# Side-chain replacements in a minibinder against a Helotiales A/B barrel protein

The target is a stress-response A/B barrel domain-containing protein from Helotiales.

Target sequence: MAPILHIALYTFKSSLTATEIKESTKNMLLLKERCIHPETGKPYILSMVAGPNLVPDSPYAGGYTHALMMMFGSKADWLYYTKEDPAHTEFMRENKDWEGGCVIDIGGDEE

Starting minibinder sequence: SKLEEDLKYIAKSIKEIEELHAKVLPGNKRHLQALRIAGSFSPEFAKFIIDFLKIQLEKKEKKKKKR

The two are predicted to dock like this:
Amino acid sequence: MAPILHIALYTFKSSLTATEIKESTKNMLLLKERCIHPETGKPYILSMVAGPNLVPDSPYAGGYTHALMMMFGSKADWLYYTKEDPAHTEFMRENKDWEGGCVIDIGGDEE
Amino acid sequence: SKLEEDLKYIAKSIKEIEELHAKVLPGNKRHLQALRIAGSFSPEFAKFIIDFLKIQLEKKEKKKKKR
Repeated sequence: MAPILHIALYTFKSSLTATEIKESTKNMLLLKERCIHPETGKPYILSMVAGPNLVPDSPYAGGYTHALMMMFGSKADWLYYTKEDPAHTEFMRENKDWEGGCVIDIGGDEE
Repeated sequence: SKLEEDLKYIAKSIKEIEELHAKVLPGNKRHLQALRIAGSFSPEFAKFIIDFLKIQLEKKEKKKKKR
């Protein structure tokens, strides 16, 4: 079983306060609890981190101030997350907090 | 200082990320760029990426090993 790494790199809209940014990040992290496997009835996101760039002076930041990463245990779980999971679908529909971002998925298809 | 220690950890971690990526996913520059960016944000992000890449490498090496 080959894990998949799901990365979102983003910035928040300039109108958001620090409190609103913390709340938005908290809501993103709740996906780990809210994303439930339809056959097991249990959470399927193996691990997750989300937060700001703590090292703004580094040469690597690429114009993004925040990141979210998730690890999935299988391609099937990753496909369910991206295509079907209503918690993810609702998150994507209601997420108005990002000014910009990109998503990159790594692994799971190198067989 | 704490900041100086974090910068040193991140610089070392980015080198390790580049080395692991070359073994696991050679030739994918877009993936490497994303890993560098996210890995630079904190020791927590760097460790998360390194753990992922080590799992991938271990599985790849197990498949190649004779029994």

All structures and outcomes described here are computed predictions, and none has been tested in the laboratory.

1. The first mutant puts asparagine in place of the binder's Ser40 and alanine in place of its Phe45, and predicted binding is weaker than for the starting design. Position 40, in helix 2, touches the target's Tyr60 either way. Phe45, in helix 3, lies across target strand residues Val49, Ala50, Gly51, Ala67 and Met69, whereas alanine only grazes Met69. Helix 1 also loses its contacts with the target's Val55 and Tyr60. Uncovering the largely nonpolar strand patch is the likely cost.

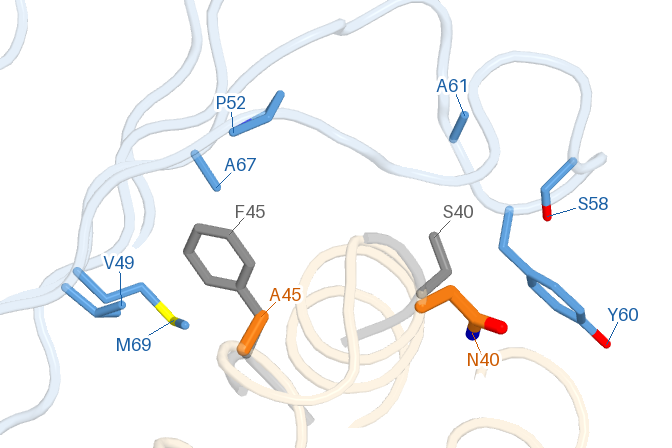
Alanine in place of Phe45 and asparagine in place of Ser40, near target Val49, Tyr60, Ala67 and Met69, with old side chains gray, new ones orange and target residues blue. Each close-up shows one of several predicted models, with close polar atoms joined by dashes; the text goes by what most predictions agree on, which may be fewer bonds.

2. Tyrosine in place of Phe52 and asparagine in place of Gln56, both in helix 3, leave predicted binding about the same. Tyrosine keeps the ring's contacts with the target's Pro3, Ile4, Leu5, Met71 and Ile106, and adds hydrogen bonds to the backbone of Pro3 and Ile106. The shorter asparagine loses the bond that Gln56 made to the Pro3 backbone. Gain and loss may cancel, and the starting design is kept.

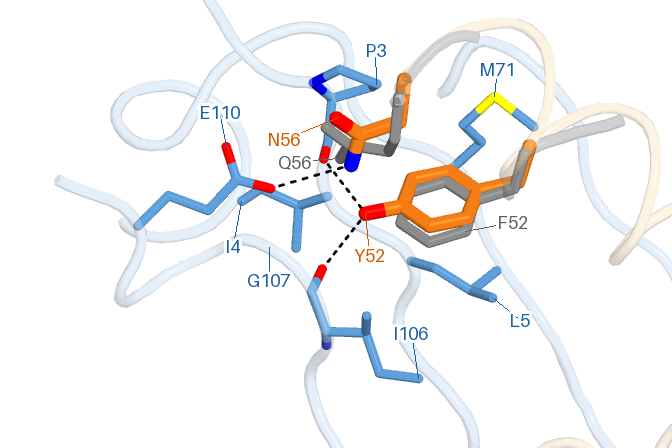
Tyrosine in place of Phe52 and asparagine in place of Gln56, with target Pro3, Leu5, Met71 and Ile106.

3. Leucine in place of Phe52, with histidine in place of Lys63, is predicted to destabilize the complex. Leucine still meets the target's Pro3, Leu5 and Met71 but falls short of Ile4 and Ile106. Near the end of helix 3, histidine gives up the lysine's salt bridge to target Glu111. Either loss could be responsible.

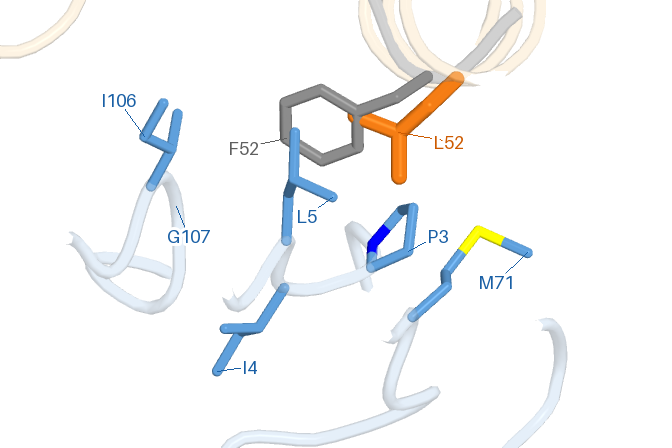
Leucine in place of Phe52, with target Pro3, Ile4, Leu5, Met71 and Ile106.

4. With leucine in place of Ile49 and tyrosine in place of Ile55, both in helix 3, predicted binding is weaker. Leucine retains the contact with target Met69 and adds Leu5, while tyrosine retains Pro3 and adds Met71. The binder's Lys59 slips off target Met1, but the contacts offer no clear explanation.

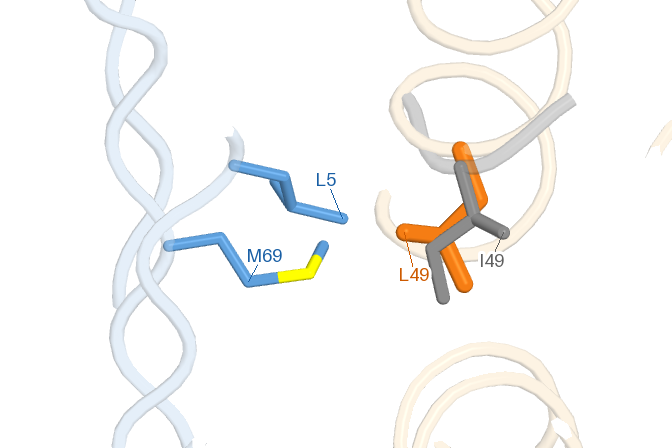
Leucine in place of Ile49, beside target Leu5 and Met69.

5. Glutamate in place of Arg30 and tyrosine in place of Ile49 are predicted to destabilize the complex greatly. Arg30, in helix 2, only brushed target Ile104, and glutamate finds no lasting partner. Tyrosine trades target Met69 for Leu5, and the binder's contacts with Val55 and Tyr60 disappear. The ring may be too bulky to fit without shifting the binder, though the charge reversal could also contribute.

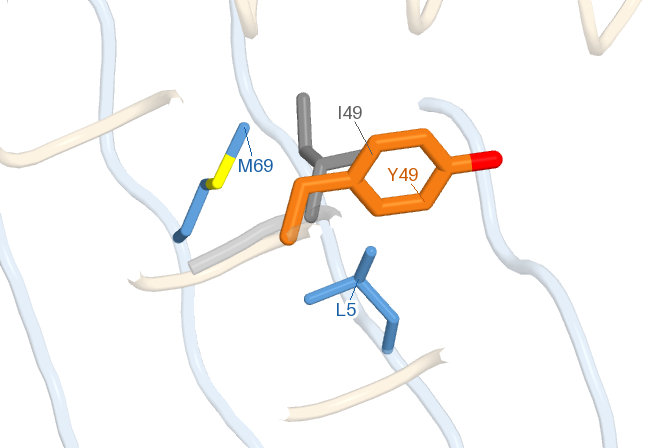
Tyrosine in place of Ile49, beside target Leu5 and Met69.

6. Methionine in place of Ile10 and valine in place of Phe41 make little difference to predicted binding, so neither is kept. In helix 1, methionine leaves target Val55 and only skims Leu54. In helix 2, Phe41 touched the target's Asn53, Ala61 and the stretch from Tyr64 to Ala67, of which valine retains just Asn53. Its backbone hydrogen bond to the Leu54 backbone survives, suggesting that the main chain matters more here than the ring.

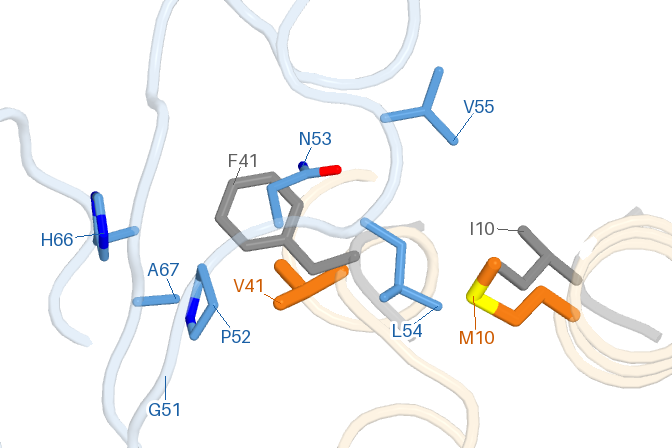
Valine in place of Phe41 and methionine in place of Ile10, near target Asn53, Leu54, Val55 and Ala67.

7. For alanine in place of His31 and tyrosine in place of Phe48, predicted binding is essentially unchanged. Position 31, in helix 2, still touches target Ile106. Phe48, in helix 3, covers the target's Leu5, Ser47 to Val49 and Met69 to Met71. Tyrosine keeps most of this and forms hydrogen bonds with Ser47 and the Met71 backbone. These may merely repay the cost of taking a hydroxyl out of water, and the starting design remains the best so far.

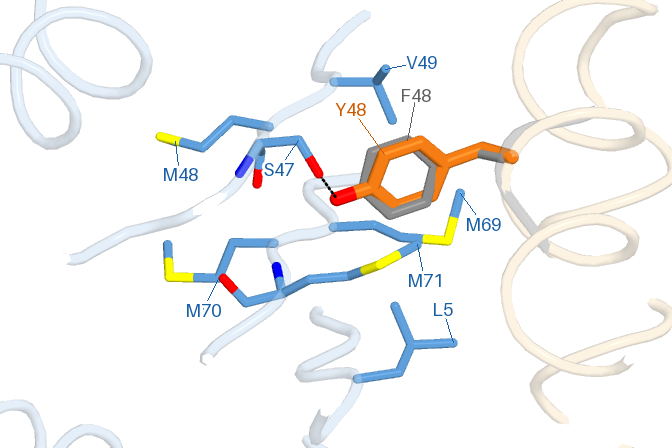
Tyrosine in place of Phe48, among target Leu5, Ser47, Val49, Met69 and Met71.

8. Histidine in place of Phe45 and serine in place of Gln56 are predicted to stabilize the complex. Histidine still covers the target's Val49, Gly51, Ala67 and Met69, and adds a hydrogen bond to the Ala67 backbone. Serine loses the bond to target Pro3. Elsewhere, binder residues Asp6, Ala38 and Phe41 gain Leu54, Ile7 and Leu9 respectively, while Ile10, Ile14 and Ile37 lose contacts. A ring that both covers a strand and bonds to it plausibly helps, although its effect is not separated from the serine's. This mutant becomes the best design so far.

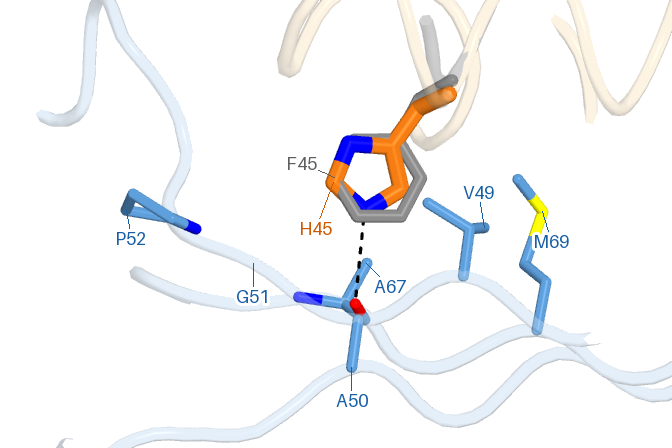
Histidine in place of Phe45, over target Val49, Gly51, Ala67 and Met69.

9. Predicted binding is much weaker than for that new design with methionine in place of Phe52 and phenylalanine in place of Ile55. Methionine holds on to only Leu5 and Met71 of the target pocket. Phenylalanine touches Pro3 but loses the Met71 contact that Ile55 now makes. A slim, flexible chain probably fills the pocket less well than a ring, and its enlarged neighbor does not compensate.

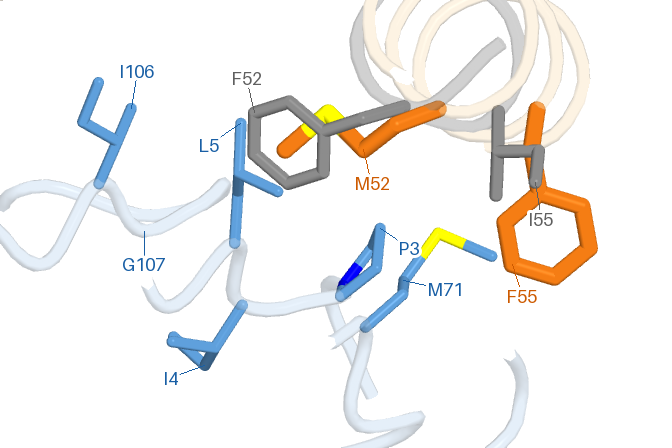
Methionine in place of Phe52 and phenylalanine in place of Ile55, with target Pro3, Leu5, Met71 and Ile106.

10. Glutamate in place of Asp6, together with serine in place of Phe52, is predicted to destabilize the complex severely. Position 6, in helix 1, touches target Leu54 as before. Serine reaches only Leu5, and the binder's Ile55 comes away from Met71. A small polar residue leaves the hydrophobic pocket mostly empty, which is the likeliest cause.

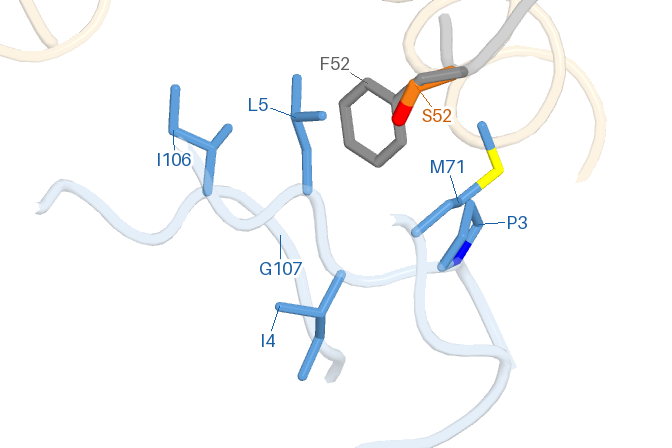
Serine in place of Phe52, with target Pro3, Ile4, Leu5, Met71 and Ile106.

11. Methionine in place of Phe41 and aspartate in place of Ser42 have no clear effect on predicted binding and are not carried forward. Methionine preserves the backbone bond to target Leu54 and the contacts with Asn53, Tyr64, His66 and Ala67, giving up Leu9. Aspartate, in the loop before helix 3, rests against Leu54 as serine did. Again, the ring at position 41 looks dispensable.

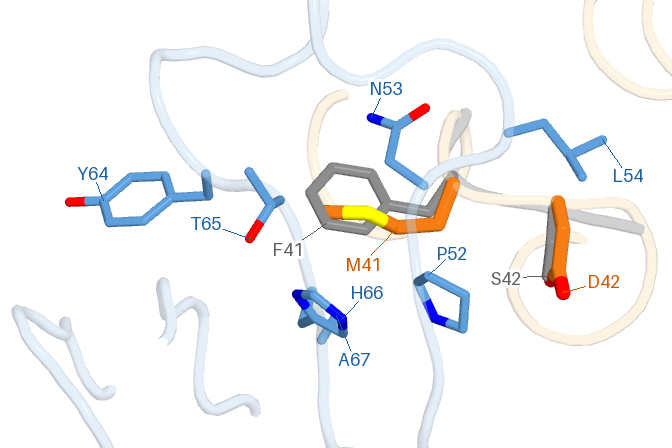
Methionine in place of Phe41 and aspartate in place of Ser42, near target Asn53, Leu54, Tyr64 and His66.

12. With glutamate in place of Asp51 and arginine in place of Lys59, both in helix 3, predicted binding holds level and the best design so far stands. Either acid only grazes target Met71. Lysine lay against Met1, while arginine touches Pro3 and forms hydrogen bonds to the backbone of Met1 and Gly73. Bonds at a probably exposed, mobile chain end may be worth little.

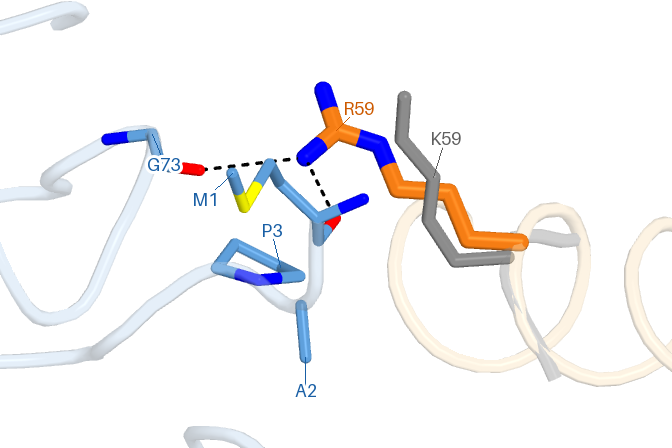
Arginine in place of Lys59, near target Met1, Pro3 and Gly73.

13. Phenylalanine in place of Leu25 and tyrosine in place of His31 give stronger predicted binding. Leu25, in the loop before helix 2, hardly reached target Ile106, whereas phenylalanine settles against Ile106 and Gly107. Tyrosine keeps Ile106 and extends to form hydrogen bonds with Asp109 and the Gly107 backbone. The binder's His45 loses Val49. Together the larger rings appear to secure the end of this target strand and the loop beyond it. Both are carried forward in the new best design so far.

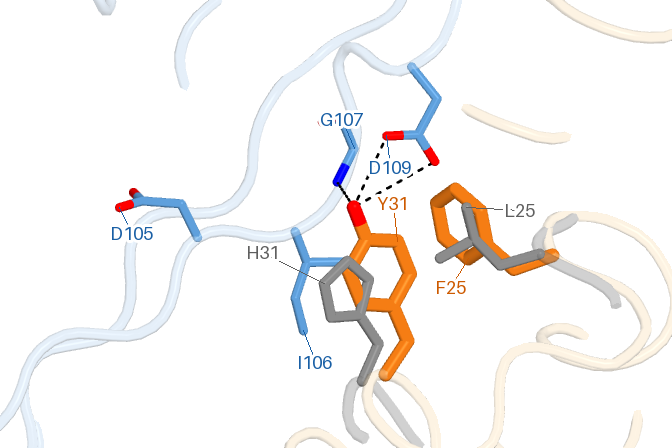
Tyrosine in place of His31 and phenylalanine in place of Leu25, beside target Ile106, Gly107 and Asp109.

14. Arginine in place of Tyr31 and tryptophan in place of Phe52 are predicted to destabilize the complex. Arginine lies along the target's Ile104 and Ile106 without making the tyrosine's hydrogen bonds, and binder Phe25 loses Gly107. Tryptophan bonds to the Pro3 backbone but no longer touches Ile4. The loosened hold on the loop, an oversized ring in the pocket, or both could account for the result.

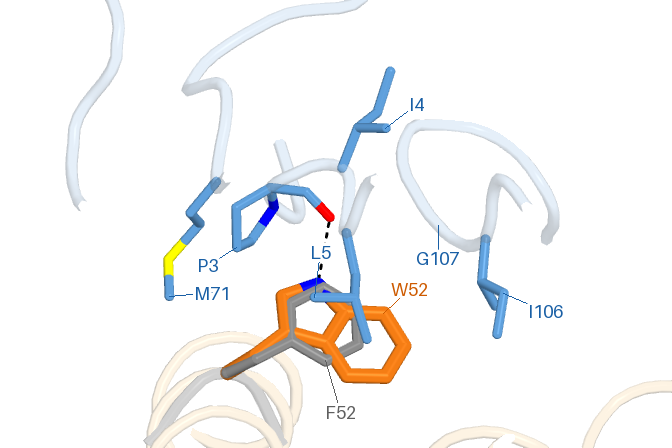
Tryptophan in place of Phe52, with target Pro3, Ile4, Leu5, Met71 and Ile106.

15. Alanine in place of Phe41 and glutamate in place of Lys59 leave the predicted stability of the complex much as it was, and neither is adopted. Alanine keeps only target Asn53 and the backbone bond to Leu54, while the binder's Ile37 picks up Leu9 and Ala61, perhaps compensating. Glutamate bonds to the backbone of target Met1, which lysine by now only brushed. Both positions seem tolerant.

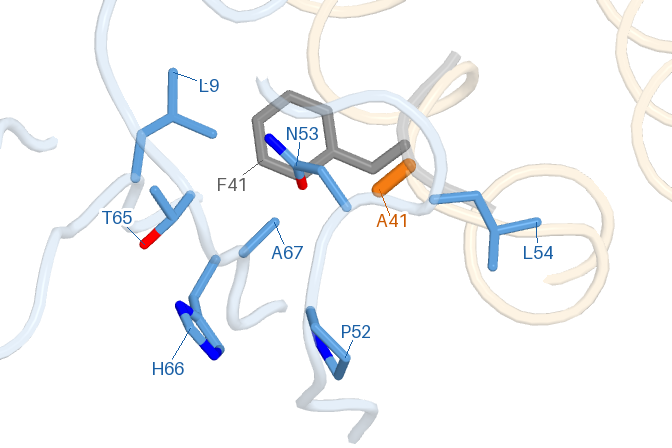
Alanine in place of Phe41, near target Leu9, Asn53, Leu54 and His66.

16. Tryptophan in place of Ile49 and leucine in place of Lys59 make predicted binding far weaker. Leucine, like lysine, only skims the target's first residues. Tryptophan reaches beyond Met69 to Leu5, Ile7 and Ile106, but the binder's Leu35 loses Ile106 and Tyr31 loses its hydrogen bonds to Gly107 and Asp109. The large ring probably wedges helix 2 away from the target, undoing more than it adds.

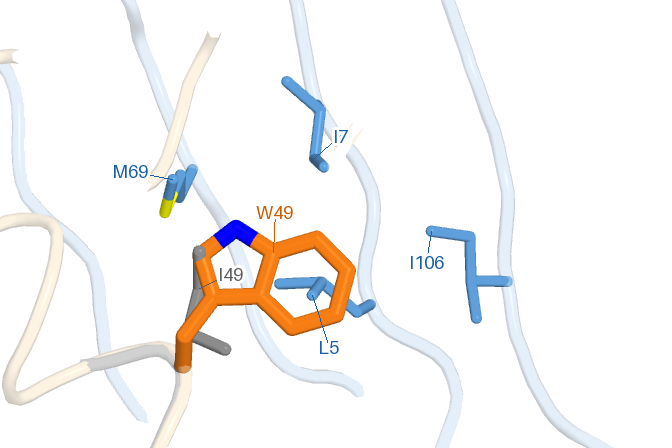
Tryptophan in place of Ile49, among target Leu5, Ile7, Met69 and Ile106.

The best design overall is mutant 13, which carries Phe25, Tyr31, His45 and Ser56. Its modelled interface is a confident one, and its predicted binding is far stronger than that of the starting design.

Final sequence: SKLEEDLKYIAKSIKEIEELHAKVFPGNKRYLQALRIAGSFSPEHAKFIIDFLKISLEKKEKKKKKR

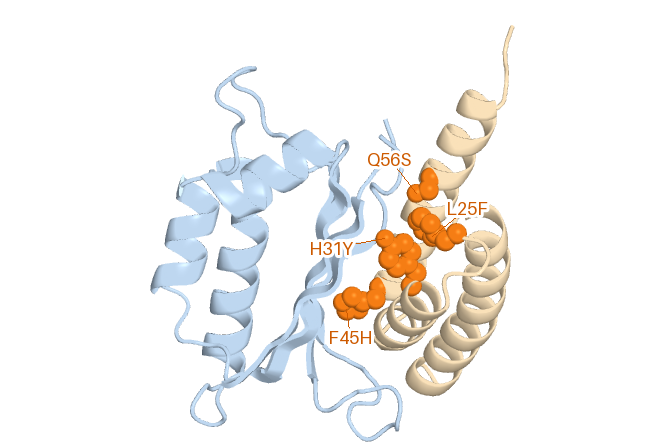
The final complex, with the target pale blue, the binder pale orange and the side chains that differ from the start as orange spheres.

The predictions favor a binder that covers this target's hydrophobic strands with well-fitted rings. Binder position 52 prefers phenylalanine, or possibly tyrosine, in the pocket formed by Pro3, Ile4, Leu5, Met71 and Ile106. Position 48 suits either ring over the target's Val49 and Met69. Histidine at position 45, paired with serine at 56, covers the strands and bonds to the target's Ala67 backbone. Binder Phe25 and Tyr31 together hold Ile106, Gly107 and Asp109. Position 41 keeps its backbone bond to target Leu54 with every side chain tried, and position 59 accepts either charge.

The predictions argue against alanine at binder position 45, against leucine, methionine, serine or tryptophan at 52, and against replacing the isoleucines at 49 and 55, especially with aromatic residues. Because replacements were always tried in pairs, each preference is an inference, best supported where several mutants agree. Extra contacts alone are a poor guide, since a side chain that touches more of the target can cost its neighbors their hold.